Designing a nanobody against an Lrp/AsnC family regulator

The target is the leucine-responsive regulatory protein, an Lrp/AsnC family transcriptional regulator from Alphaproteobacteria.

Target sequence: MDRIDRKILTLLQKDASIANNDLADLVGLSPSSCLRRVRQLKEKGIITKIVALTDPKKLGRTLKAIVTVKLADHGTVARKQWLTDMKCEVAISQIYSVSGETDAVVMFNLIDMEEFQELSQRLFADDENVIQYQSLFVLEQHKFDLALQP

Starting nanobody, numbered sequentially along the chain: EVQLLESGGGEVQPGGSLRLSCAASGFTYGTILMSWYRQAPGKQREWVSTISRRGTIYYAESVKGRFTISRDNAKNTLYLQMSSLRAEDTAVYYCAKLVREKIPGGLTAKRYWGQGTLVTVKP

Co-folded model of the target and the binder:
Amino acid sequence: MDRIDRKILTLLQKDASIANNDLADLVGLSPSSCLRRVRQLKEKGIITKIVALTDPKKLGRTLKAIVTVKLADHGTVARKQWLTDMKCEVAISQIYSVSGETDAVVMFNLIDMEEFQELSQRLFADDENVIQYQSLFVLEQHKFDLALQP
Amino acid sequence: EVQLLESGGGEVQPGGSLRLSCAASGFTYGTILMSWYRQAPGKQREWVSTISRRGTIYYAESVKGRFTISRDNAKNTLYLQMSSLRAEDTAVYYCAKLVREKIPGGLTAKRYWGQGTLVTVKP
Repeated sequence: MDRIDRKILTLLQKDASIANNDLADLVGLSPSSCLRRVRQLKEKGIITKIVALTDPKKLGRTLKAIVTVKLADHGTVARKQWLTDMKCEVAISQIYSVSGETDAVVMFNLIDMEEFQELSQRLFADDENVIQYQSLFVLEQHKFDLALQP
Repeated sequence: EVQLLESGGGEVQPGGSLRLSCAASGFTYGTILMSWYRQAPGKQREWVSTISRRGTIYYAESVKGRFTISRDNAKNTLYLQMSSLRAEDTAVYYCAKLVREKIPGGLTAKRYWGQGTLVTVKP
């Protein structure tokens, strides 16, 4: 990956809707050469997908929660099934297995507290493999930036 | 206030059997898991077996097929039937209960331990 590819990635991570002609001008390439480089970055898997980011509040999802989860000691099969069920939930945007006392961290984008109460009951309280969980309701999001320095 | 008392430990020859009991007294409301753990000299306490409130049973790989966990809810007693005992099964065996409590925005857990009962498998 060369200097021009890194500049392309920086610009696309900022705004992937940029027209190819404008991108080419900014990186010092012909439009055809720029298009070829972007295609190669996708084929190599360096660009995995292009998606729109939305404002959750404007989609009616005004409640964001971070939940820490501690799971029981008794085996990997129950843990795998729990993760499978969690991955199917559209209100959950991120799930991490983490080191330390907590086993998982789960990020929710919820319509309201009523939705959270239903989901937490079903996913955590009703699951005997979940021994502890604690909810942290997000009061303000100060930074959310997915761009990485290439 | 929850008290757990293990019994049934002792000396046994290799290949032998023992049945451990754990009598519970005091408050048992909110128990979701009942478990056996063991601690060999100089080692960390390790999980052996669990039975959930709903009756789902789990075993550590080292004891599968040799140990059977069970309970008698009327007597408030947990059992561990141990068979085909080996030298590496020598340990103090502990009964444990896990109690979950609802808190604002979550669940917390408290584990109660018995005093332990010694199992010695002789050469």

All structures here are predictions, and every effect on binding is computed from them rather than measured.

What happens with arginine in place of Tyr58, in the nanobody's CDR2 loop? Computed binding goes down. Tyrosine rests against the target's His74, while arginine finds no lasting partner. The nanobody shifts, its Leu33 and Trp47 leave His74, and its Tyr37 loses a hydrogen bond to target Asp73. The ring probably helps seat this whole patch, and the starting design remains the baseline.

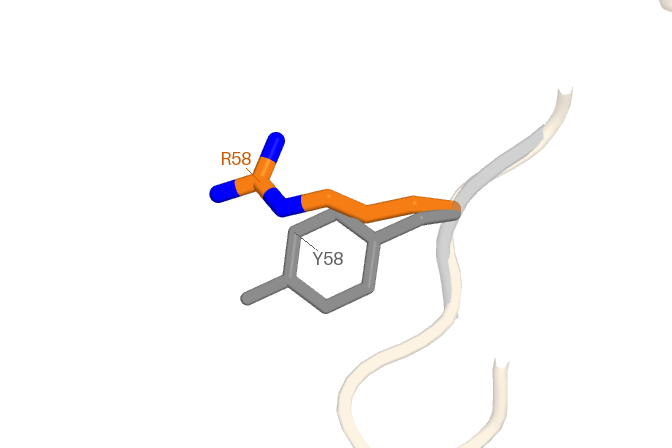
Arginine in place of Tyr58, with the old binder laid onto the new pose; close-ups show the old side chain in gray, the new in orange and any target residues in blue. These views use one predicted model apiece and draw its polar contacts as dashes; the text counts only contacts that most of the models share.

How does tyrosine fare in place of Arg100, in CDR3? The predicted loss is large. Arginine hydrogen-bonds to the backbone of target Ala125, Asp127 and Val130 and lies against Ile131. With tyrosine, the nanobody cannot be placed reliably, perhaps because one hydroxyl cannot replace arginine's fan of hydrogen-bond donors.

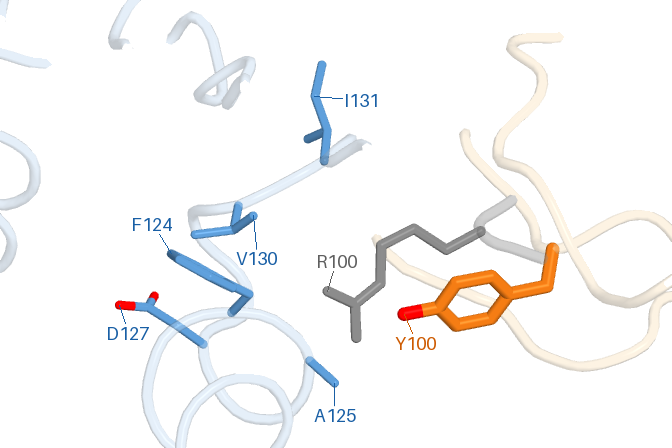
Tyrosine in place of Arg100, laid onto the earlier pose, with target Phe124, Ala125, Asp127, Val130 and Ile131.

What about serine in place of Arg100? This too is predicted to diminish binding sharply, and again no trustworthy complex emerges. Serine is presumably too short to reach the three backbone sites. Together, the two swaps suggest that the position needs both reach and several donors, so arginine stays.

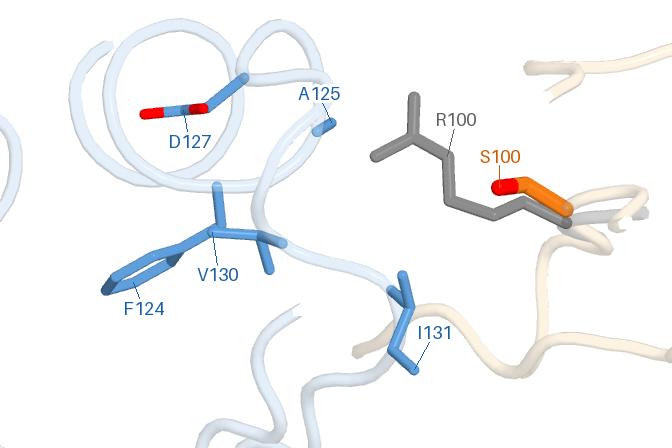
Serine in place of Arg100, with target Phe124, Ala125, Asp127, Val130 and Ile131.

What does aspartate do in place of Ser52, in CDR2? Computed binding goes far down, and the swap is dropped. Serine hydrogen-bonds to the target's Glu128, whereas the variant's position on the target is uncertain. Repulsion between two neighboring carboxylates is a likely cause.

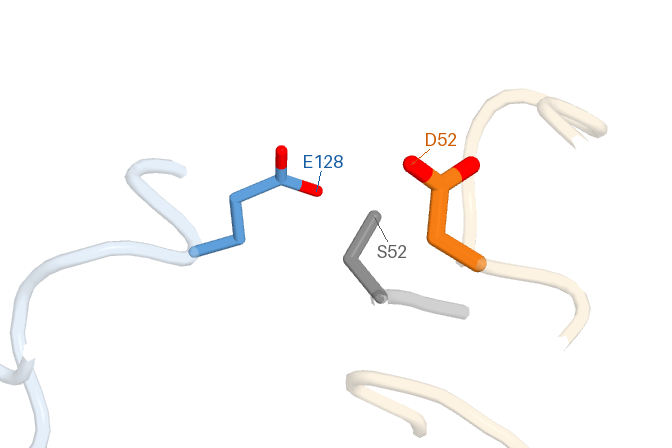
Aspartate in place of Ser52, with target Glu128.

What follows from phenylalanine in place of Gly105, in CDR3? This step brings a predicted gain. The backbone hydrogen bonds that glycine makes to target Ser135 survive, and the new ring settles against target Met113 and Phe137. Covering these nonpolar side chains plausibly explains the gain, and Phe105 joins the baseline.

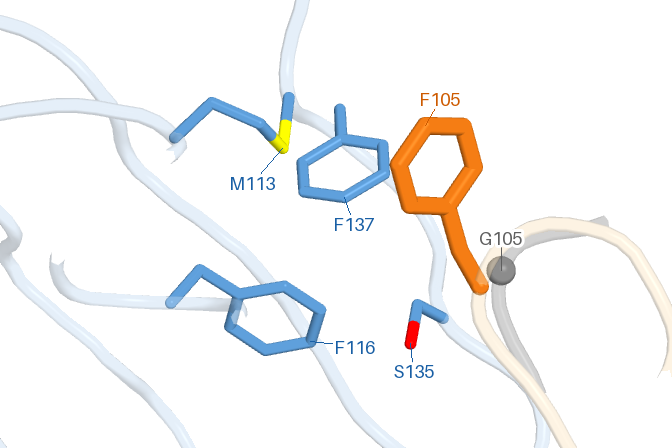
Phenylalanine in place of Gly105, with target Met113, Phe116, Ser135 and Phe137.

How does the design respond to glutamate in place of Arg111, in CDR3? Computed binding holds about level. Arginine only grazes target Asp73 and Ile131, and glutamate makes no persistent contact, so the position seems peripheral enough to tolerate a reversed charge. The baseline keeps arginine.

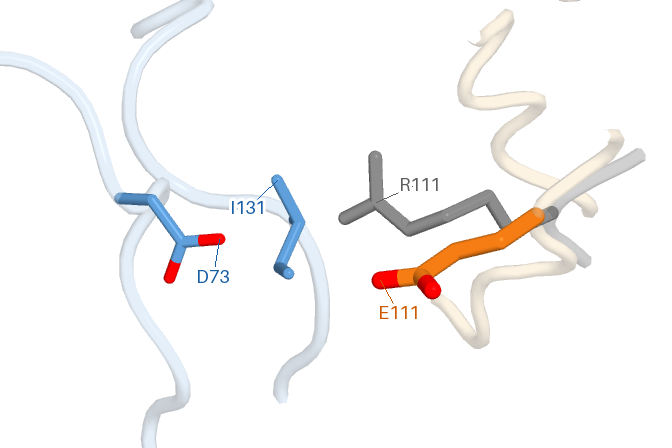
Glutamate in place of Arg111, with target Asp73 and Ile131.

What comes of proline in place of Ala109, also in CDR3? The swap is predicted to boost binding and is carried forward. In the baseline, alanine leans on target Gln132, while proline touches both Gln132 and Ile131. Its ring also restricts the backbone, which may help hold the loop in its bound shape.

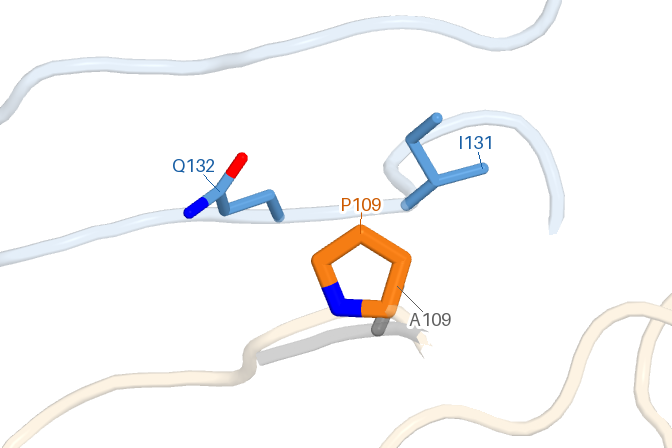
Proline in place of Ala109, with target Ile131 and Gln132.

And valine in place of the new Pro109? Computed binding goes down. Valine keeps the contact with target Gln132 but loses Ile131. A salt bridge appears between the nanobody's Arg111 and target Asp73, apparently without making up the difference.

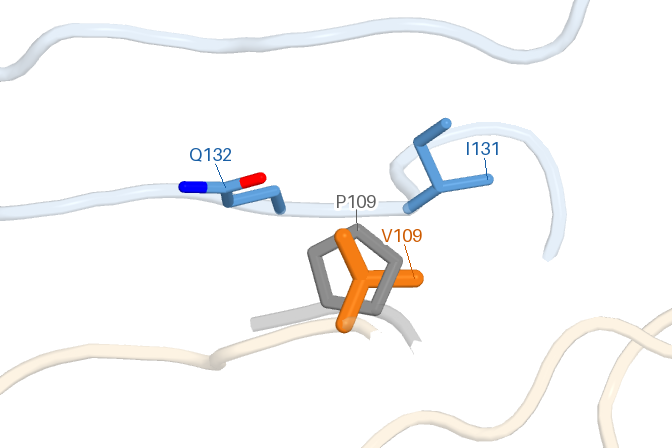
Valine in place of Pro109, with target Ile131 and Gln132.

How does isoleucine do in place of Pro109? The result is a predicted loss, so proline stays. Isoleucine touches target Ile131 and Gln132, as proline does. Elsewhere, the nanobody's Ile32 reaches target Ile131 and its Thr108 hydrogen-bonds to target Gln132, while its Phe105 loses a contact with target Phe116. These mixed changes offer no clear explanation, though valine and isoleucine both branch next to the backbone, which may suit this spot poorly.

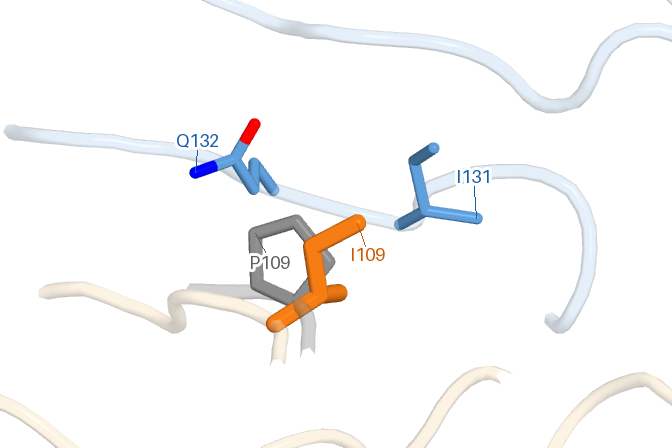
Isoleucine in place of Pro109, with target Ile131 and Gln132.

What is the effect of phenylalanine in place of Leu107, in CDR3? Computed binding goes up. Leucine sits against target Ala125 and Tyr133, with a backbone-to-backbone hydrogen bond to the latter. Phenylalanine preserves all this and also reaches target Phe124, Val130, Ile131 and Gln132, while the nanobody's Thr108 now meets Gln132 and hydrogen-bonds to it. The broader ring seems to fill this largely nonpolar site more fully, and Phe107 enters the baseline.

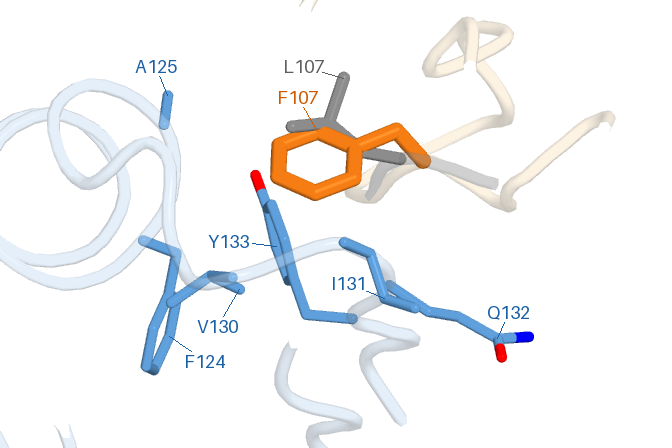
Phenylalanine in place of Leu107, with target Phe124, Ala125 and Val130 through Tyr133.

What happens with asparagine in place of the nanobody's Phe105? It is predicted to diminish binding. Asparagine retains the backbone hydrogen bonds to target Ser135 and touches Ser135 and Phe137, but no longer reaches Met113. Although the nanobody's Arg100 gains a hydrogen bond to the backbone of target Phe124, a small polar amide seems a poor substitute for a ring on this greasy patch. Phenylalanine is retained.

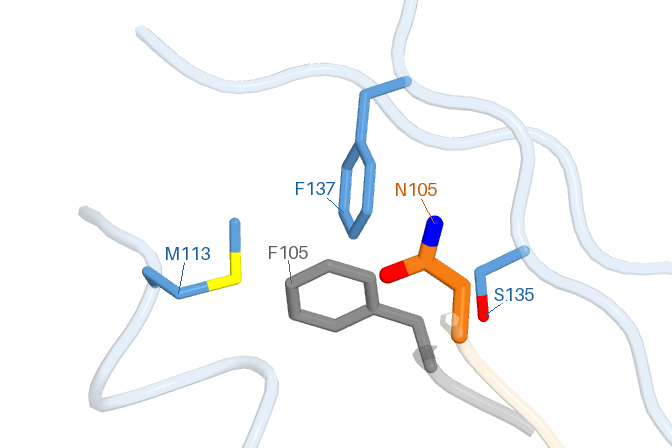
Asparagine in place of Phe105, with target Met113, Ser135 and Phe137.

How does lysine fare in place of Arg53, in CDR2? Predicted binding is essentially unchanged, and arginine stays. Both residues hydrogen-bond to target Glu128 through their own backbone, which probably explains why exchanging one positive side chain for another matters little.

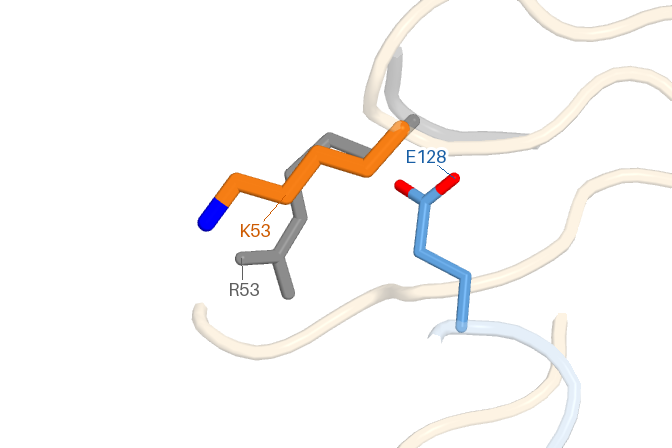
Lysine in place of Arg53, with target Glu128.

What does histidine do in place of Pro109, back in CDR3? This step leaves computed binding about where it was. Histidine lies against target Ile131 and trades packing with Gln132 for a hydrogen bond. The nanobody's Arg100 gains a bond to the backbone of target Phe124 but leaves Ile131, its Arg111 forms a salt bridge with target Asp73, and its Thr108 loses the bond to Gln132. These changes may roughly cancel. Proline remains in the baseline, though it is not the only workable choice.

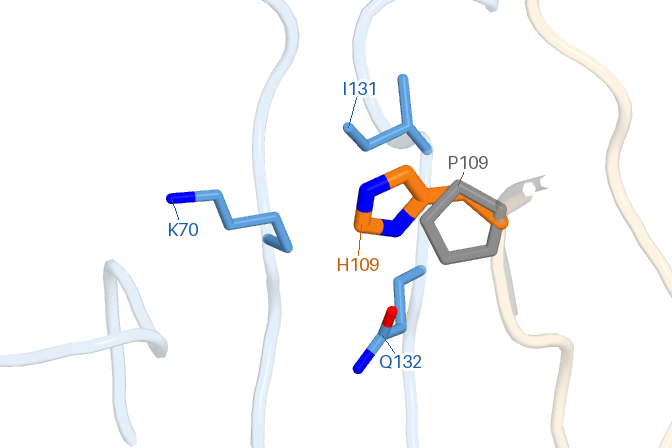
Histidine in place of Pro109, with target Lys70, Ile131 and Gln132.

What about phenylalanine in place of Gly106, in the same loop? A large predicted loss follows. Glycine only brushes target Tyr133, and the ring adds a contact with target Gln134. However, the nanobody's Thr108 lets go of target Gln132 and its Ile32 parts from target Glu128. Glycine may permit a loop shape that a bulky residue disturbs.

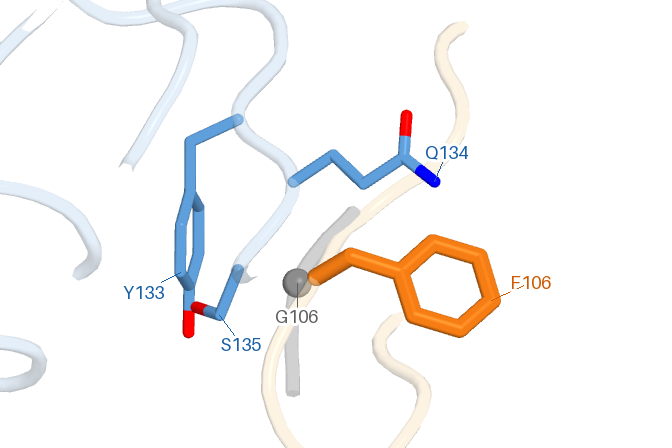
Phenylalanine in place of Gly106, with target Tyr133, Gln134 and Ser135.

What comes of isoleucine in place of Tyr58, in CDR2? Computed binding goes down, so tyrosine stays. In the current baseline, tyrosine both touches target His74 and hydrogen-bonds to target Asn129, and isoleucine manages only the first. The nanobody's Leu33 also loses His74, and its Trp47 loses target Asp73. Taken with the arginine result, this suggests that both ring and hydroxyl are useful here.

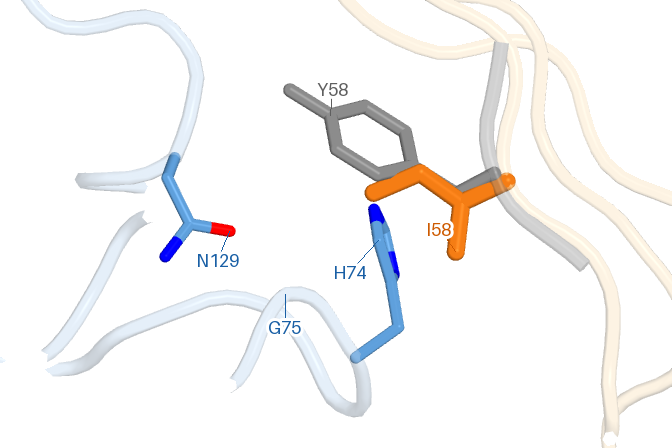
Isoleucine in place of Tyr58, with target His74, Gly75 and Asn129.

How does the design respond to arginine in place of Gly106, in CDR3? The swap is predicted to diminish binding and is not kept. Like phenylalanine, arginine reaches target Gln134, and the nanobody's Thr108 loses its hydrogen bond to target Gln132. Its Trp47 also leaves target Asp73, though its Arg100 gains a bond to the backbone of target Phe124. Two chemically different large residues both fare worse than glycine, pointing to a need for space or backbone freedom.

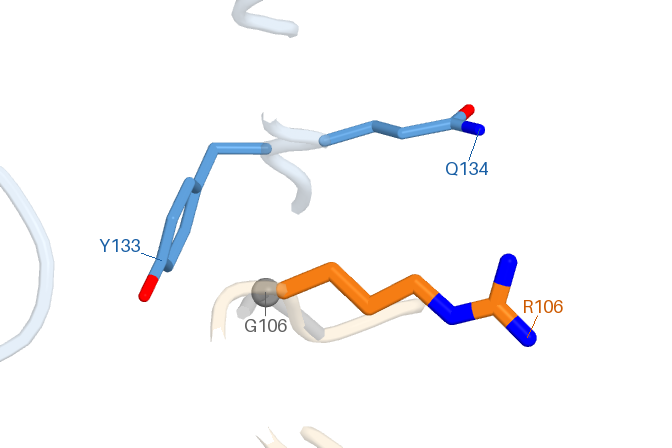
Arginine in place of Gly106, with target Tyr133 and Gln134.

The best design overall carries phenylalanine in place of Gly105, phenylalanine in place of Leu107 and proline in place of Ala109. Its predicted gain over the start is large, and its interface is modelled with confidence.

Final sequence: EVQLLESGGGEVQPGGSLRLSCAASGFTYGTILMSWYRQAPGKQREWVSTISRRGTIYYAESVKGRFTISRDNAKNTLYLQMSSLRAEDTAVYYCAKLVREKIPFGFTPKRYWGQGTLVTVKP

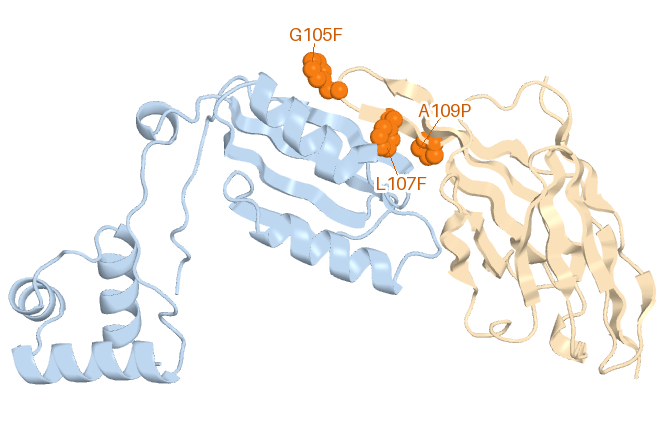
The whole final complex, with the target pale blue, the nanobody pale orange and the side chains that differ from the start as orange spheres.

For this target, the predictions favor a CDR3 that runs along the strand from Ile131 to Phe137, with backbone hydrogen bonds to target Tyr133 and Ser135. On the nanobody, they favor an aromatic ring at 105 to cover target Met113 and Phe137, another at 107 against target Phe124, Ala125 and Tyr133, and proline or histidine at 109 beside target Ile131 and Gln132. Arginine at 100 appears to anchor the loop to the target's backbone. In CDR2, serine at 52 suits target Glu128, and tyrosine at 58 suits target His74 and Asn129.

The predictions disfavor replacing the nanobody's Arg100 or Tyr58, or placing a negative charge at 52, a small polar residue at 105, bulk at 106, or valine or isoleucine at 109. Positions 53 and 111 tolerate the one swap tried at each. Added bulk looks most useful where it covers nonpolar target surface and leaves the existing hydrogen bonds intact.